Nanobody mutations against a Sphingomonas carrier domain-containing protein

The target was a carrier domain-containing protein from Sphingomonas, possibly a single domain of it: MSELPELLRSVWVRVAADVEPPLDPEVHDDLNVIDQVDSFTIVNLLLETEAAIEQETGTYVTLADETIFDTAKSPLRRWADWVAYVEARRG

The starting nanobody, numbered sequentially rather than by an antibody scheme, was: QVQLVESGGGVVQTGDSLMLSCTVSGHISDRHPVGWFRQTPRKQREFVAAIFWGSGIPIYGNSVKGRFTVSRDNAKNMVYLRMNSLKPEDTAVYFCAVLARGAISVGDEESYAYWGQGTQVTVSS

Structure prediction before any mutation:
Amino acid sequence: MSELPELLRSVWVRVAADVEPPLDPEVHDDLNVIDQVDSFTIVNLLLETEAAIEQETGTYVTLADETIFDTAKSPLRRWADWVAYVEARRG
Amino acid sequence: QVQLVESGGGVVQTGDSLMLSCTVSGHISDRHPVGWFRQTPRKQREFVAAIFWGSGIPIYGNSVKGRFTVSRDNAKNMVYLRMNSLKPEDTAVYFCAVLARGAISVGDEESYAYWGQGTQVTVSS
């Protein structure tokens, strides 16, 4: 029903292609993003995700949170957790 | 329209601290990062730091991490850049700017819509 997983996958594909060297664009529930990228890339992923949600729904969503940048607790440690995090905030 | 004015620049010695201020006139969305860039005469503007206006979460460039602190005061419409342990290579014109809505690269000067005129920081050896 929700298109959110596909929206998030498309953002990851673009982000992964832009990192040097490029990262594997394939997603799976255990994909760990936080350990593969620097904080700069995490911010860009957040901004692109917010823009994509706004374009689809017309609603601004604030995704930035200290938890995202906490390497031990971040939802970006597991793709499934990232999907759930964004879903909870999309409203 | 948003207008930005930097202040606090000057001439200091290696090892000194300095605080820059950015006064924001007009409306900034709580979701916009406000960034600091710096420029030397022969280079493109280099990202220094940014802060999410609403959440207060800071982002730092690698060359200044651990030495500089960005903060904001929403009530006073101010963004600050506290620069500690200054080095001659920090000499530059420092600009504050607001990220354009829909932009996706916080470190790219082309992603910023509104800019101040800049303030000169000169660090003597």

Every structure and binding outcome here was computed, and none was measured.

The first design, I104V, left the modelled interface essentially unchanged. In the binder's CDR3, Ile104 had rested against target Glu48, and the shorter valine did the same, so the extra carbon appeared dispensable. The starting nanobody remained the parent sequence.

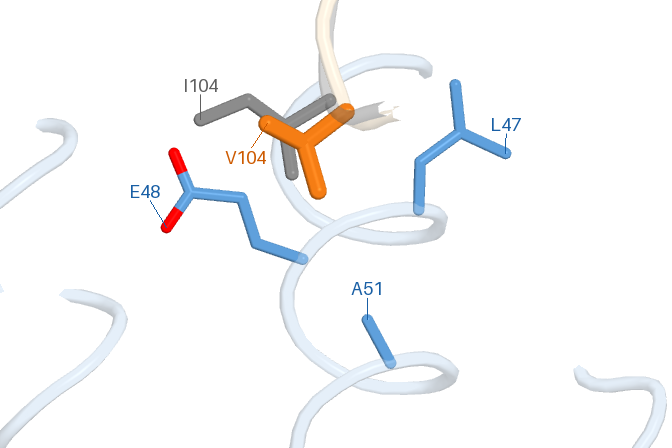
I104V is shown with the old side chain in gray, the new one in orange, and target Leu47, Glu48 and Ala51 in blue. These views use one predicted model apiece and draw its polar contacts as dashes; only those that persist from model to model count as bonds in the text.

I104M was predicted to neither stabilize nor destabilize the complex. The longer, more flexible methionine also lay against target Glu48 and found no new partner. It was not kept.

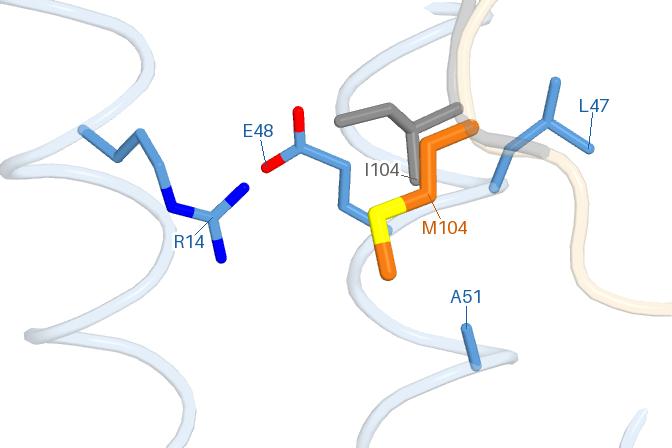
I104M is shown with target Arg14, Leu47, Glu48 and Ala51.

F52M, in CDR2, made no appreciable difference to the modelled interface. Methionine covered target Val43 and Ala64 as phenylalanine had, suggesting that this nonpolar patch did not require a ring. Elsewhere, binder Arg101 lost its packing against target Tyr60. The parent sequence stayed as it was.

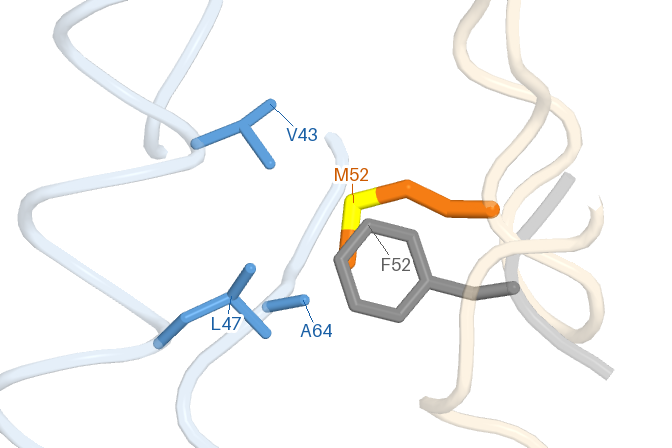
F52M is shown with target Val43, Leu47 and Ala64.

With I59V/I104T, the modelled interface improved. Val59 in CDR2 retained isoleucine's hydrophobic contacts with target Phe40 and Val43, and Thr104 still met target Glu48. A small polar residue may suit that acidic neighbour, but the unchanged contacts did not explain the gain, and neither mutation was tested alone. Both entered the parent sequence.

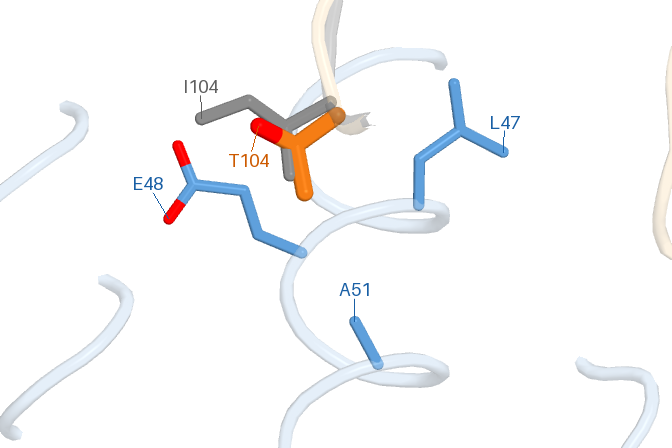
I104T is shown with target Leu47, Glu48 and Ala51.

R31Y/V106F was predicted to destabilize the complex severely. In the parent sequence, CDR1 Arg31 lay against target Tyr60 and formed a salt bridge with target Glu50. Val106 in CDR3 sat on target Phe40 and Val43, with its backbone hydrogen-bonded to target Asn44. The variant could not be placed reliably on the target. Loss of the charge or crowding by phenylalanine could have been responsible, and the pair was discarded.

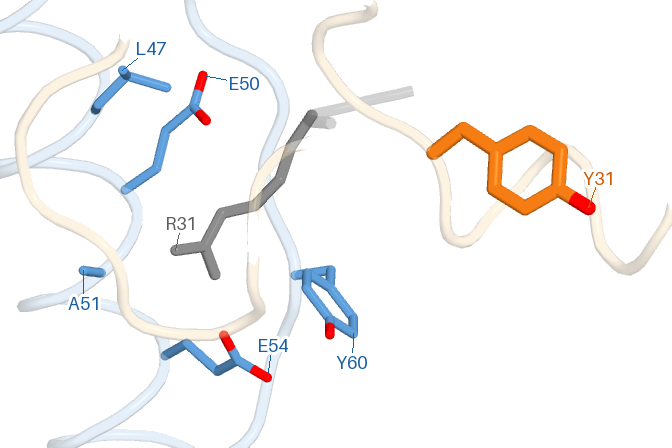
R31Y is laid onto the earlier design's pose, with target Leu47, Glu50, Ala51, Glu54 and Tyr60.

After A103Y, the modelled interface deteriorated. Ala103 in CDR3 had only grazed target Leu47, and the tyrosine variant had no dependable binding pose. The large ring may have disturbed the loop, although there were no contacts to confirm this. Alanine was retained.

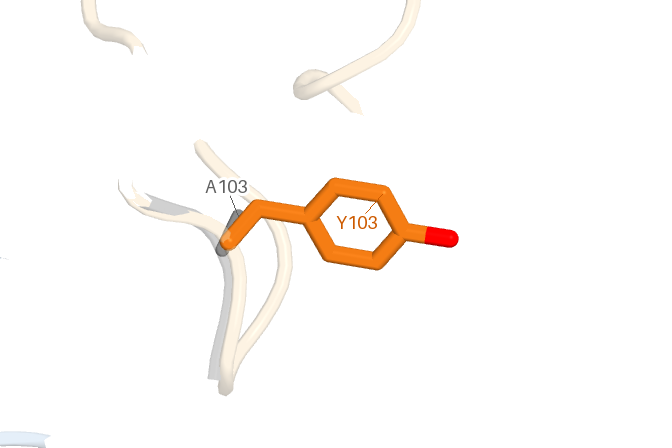
A103Y is shown with no target residue close enough to be drawn.

P33V/G102D was about neutral for the predicted stability of the complex. In CDR1, Val33 brushed target Leu47 just as proline had. In CDR3, Asp102 gave up glycine's faint contact with target Ala51 and found no steady partner, while binder Arg101 stopped packing against target Tyr60. Both mutated positions seemed peripheral, and neither mutation was carried forward.

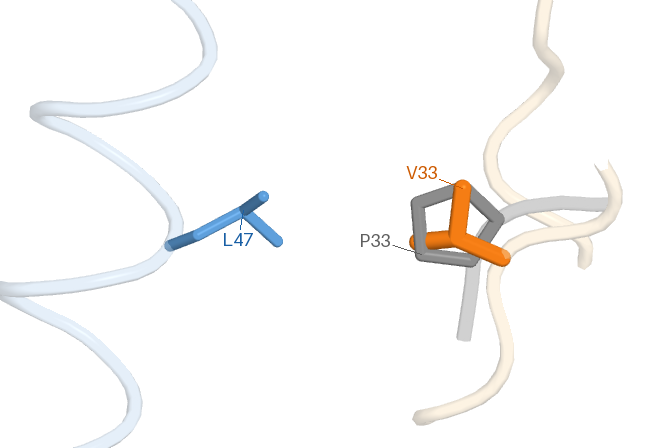
P33V is shown with target Leu47.

S105K was predicted to stabilize the complex. Ser105 in CDR3 had made only marginal contact with target Asn44, whereas lysine formed a salt bridge with target Asp18. Its length and positive charge probably let it engage an acidic group beyond serine's reach. This design became the parent sequence.

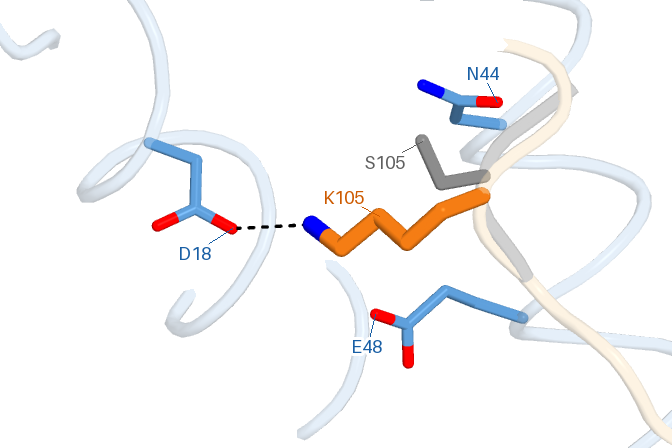
S105K is shown with target Asp18, Asn44 and Glu48.

I57R/V106K caused the modelled interface to deteriorate sharply. Ile57 in CDR2 had packed against target Asp65 and Phe69, and binder Val106 had covered target Phe40 and Val43 while holding its backbone bond to Asn44. No trustworthy pose emerged for the variant. Placing charges on nonpolar surfaces was a plausible cost, but the two effects could not be separated. Both mutations were dropped.

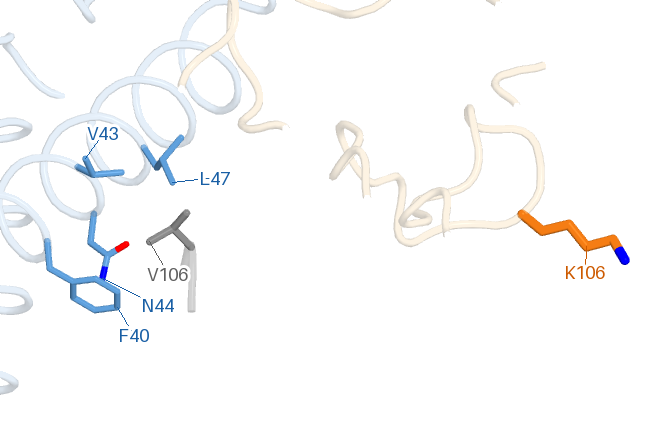
V106K is laid onto the earlier design's pose, with target Phe40, Val43, Asn44 and Leu47.

The CDR3 mutation G107N was predicted to destabilize the complex and was not adopted. Glycine had scarcely touched target Phe40, while asparagine packed against it, so the contacts alone did not explain the decline. The loop may have depended on glycine's small size or backbone freedom.

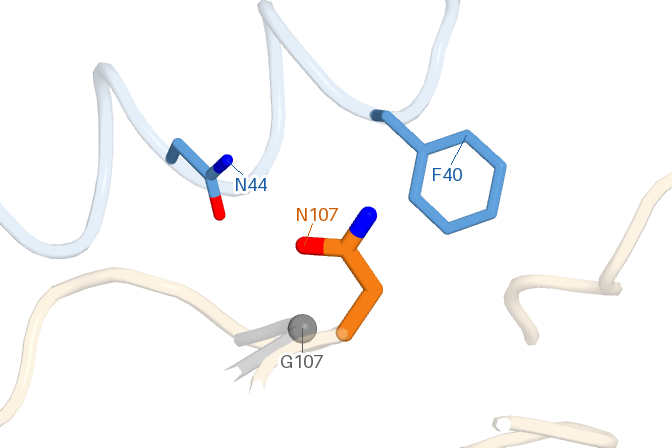
G107N is shown with target Phe40 and Asn44.

For L99D/G107Q, the prediction was a strongly destabilized complex. Leu99 in CDR3 had made a hydrophobic contact with target Leu47, and binder Gly107 had lain lightly against target Phe40. The variant's placement was too uncertain to assign contacts. Aspartate would be a poor partner for leucine, but the loss of glycine could also have contributed. The parent sequence was kept.

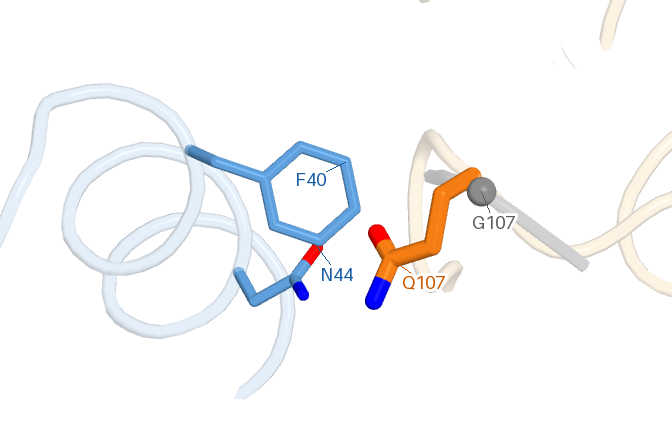
G107Q is laid onto the earlier design's pose, with target Phe40 and Asn44.

With T104D, the modelled interface deteriorated. Aspartate touched target Leu47 and Glu48 as threonine had, but it brought a negative charge close to that glutamate. Repulsion was the likely cause, consistent with the tolerance of several uncharged residues here. Threonine stayed.

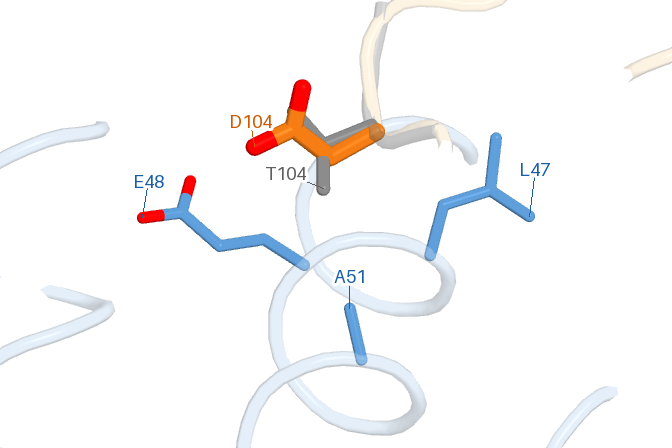
T104D is shown with target Leu47, Glu48 and Ala51.

K105L was predicted to destabilize the complex, so lysine was retained. Leucine lost the salt bridge to target Asp18 and merely skimmed target Asn44, much like the original serine. This supported the inference that lysine's charge mattered more than its bulk.

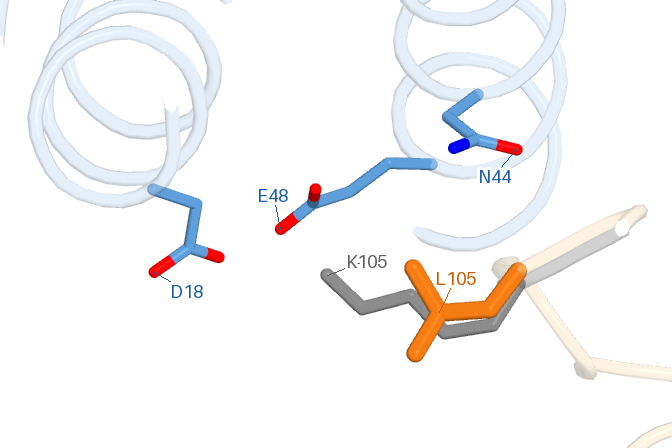
K105L is shown with target Asp18, Asn44 and Glu48.

F52Y improved the modelled interface and joined the parent sequence. Tyrosine kept the ring against target Val43 and Ala64, although both it and binder Thr104 lost their packing with target Leu47. Meanwhile, binder Arg31 gained a hydrogen bond to target Thr62, and binder Ile57 gained contact with target Glu66. The new hydroxyl had no evident bonding partner on the target, so the benefit may have come from a small shift in how the nanobody sat.

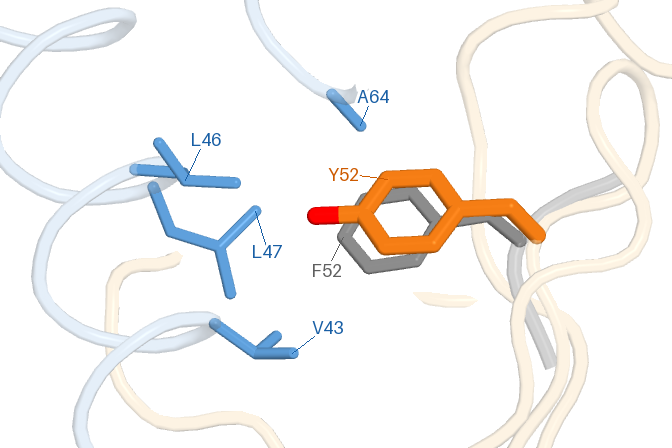
F52Y is shown with target Val43, Leu46, Leu47 and Ala64.

G107E led to a large deterioration of the modelled interface and was rejected. Glutamate turned glycine's light touch on target Phe40 into packing and added a hydrogen bond to target Asn44. As with asparagine, the added contact did not account for the result and may have been outweighed by strain in the loop.

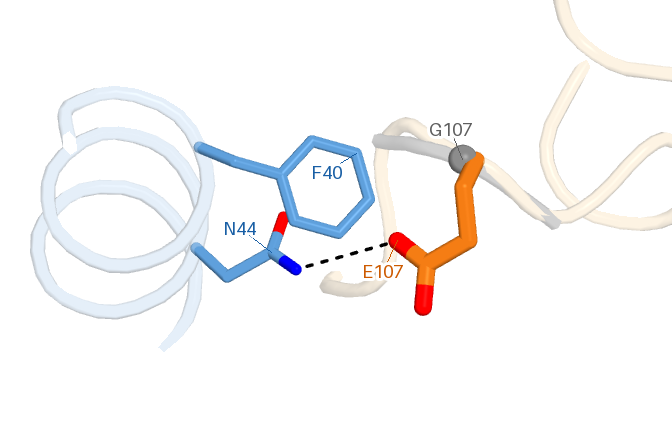
G107E is shown with target Phe40 and Asn44.

I57V was predicted to destabilize the complex. Isoleucine had spanned target Ala64, Asp65, Glu66 and Phe69, whereas valine reached only Glu66 and Phe69. The extra carbon apparently helped cover this stretch of loop and helix, and isoleucine was kept.

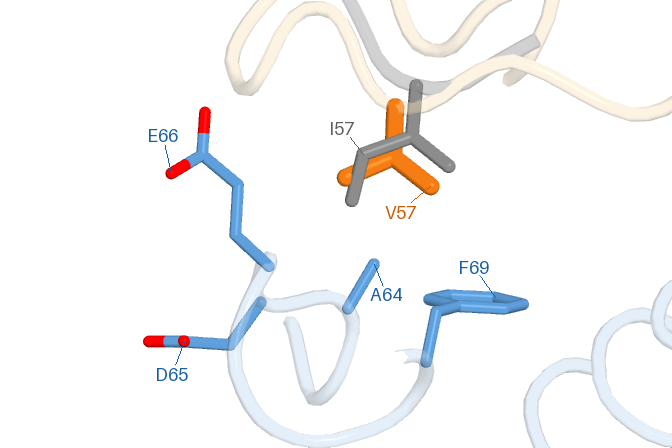
I57V is shown with target Ala64, Asp65, Glu66 and Phe69.

With G107R, the modelled interface deteriorated greatly, and the parent sequence stood. Arginine packed against target Phe40, which glycine had only brushed. Elsewhere, binder Ser29 gained a hydrogen bond to target Tyr60, and binder Arg31 traded its hydrogen bond to target Thr62 for packing and a salt bridge with target Glu50. These changes offered no clear explanation. Neutral, acidic and basic replacements had all fared worse, which pointed to a need for glycine's size or flexibility.

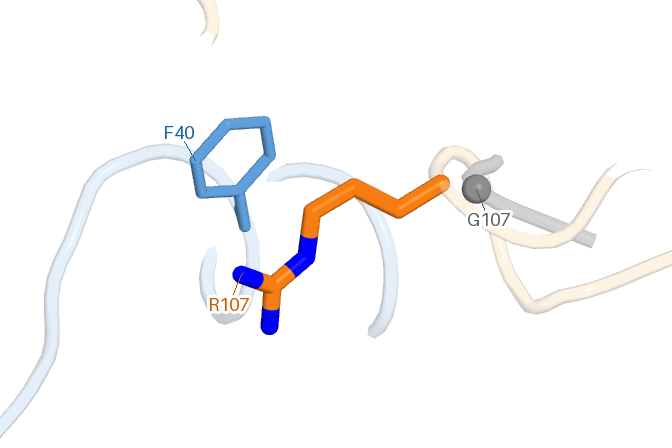
G107R is shown with target Phe40.

The best design overall was F52Y/I59V/I104T/S105K: QVQLVESGGGVVQTGDSLMLSCTVSGHISDRHPVGWFRQTPRKQREFVAAIYWGSGIPVYGNSVKGRFTVSRDNAKNMVYLRMNSLKPEDTAVYFCAVLARGATKVGDEESYAYWGQGTQVTVSS

Its modelled interface was greatly improved over that of the starting nanobody, though it was predicted with only moderate confidence.

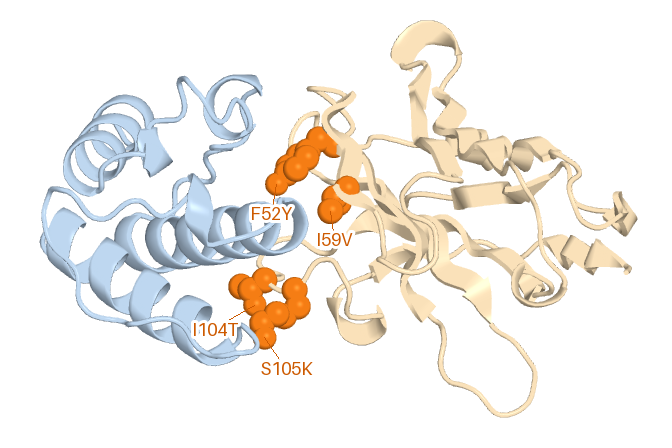
The whole final complex is shown with the target in pale blue, the binder in pale orange, and the side chains that differ from the start as orange spheres.

Taken together, the predictions favored a binder that covered the target's nonpolar helical surface with hydrophobic side chains. Framework Phe47 met target Phe40, binder Val59 and Val106 met target Phe40 and Val43, and binder Leu99 met target Leu47. The backbone of Val106 also bonded to target Asn44. In CDR2, tyrosine was preferred at position 52, over target Val43 and Ala64, and isoleucine at position 57, reaching from target Ala64 to Phe69.

Around this core, the models favored positive charges facing the target's acids. The clearest case was binder Lys105 with target Asp18. Binder Arg101 also paired with target Glu54, and binder Arg31 hydrogen-bonded to target Thr62, though neither arginine was mutated alone. Binder position 104 suited an uncharged residue such as threonine, and position 107 did best as glycine. The predictions argued against an acid beside target Glu48, a bulky ring at binder position 103, a shorter side chain at 57, and replacing Gly107 even when that added contacts. Charge at binder positions 57, 99 or 106, and aromatic rings at 31 or 106, also looked unfavorable, although that evidence came only from paired mutations.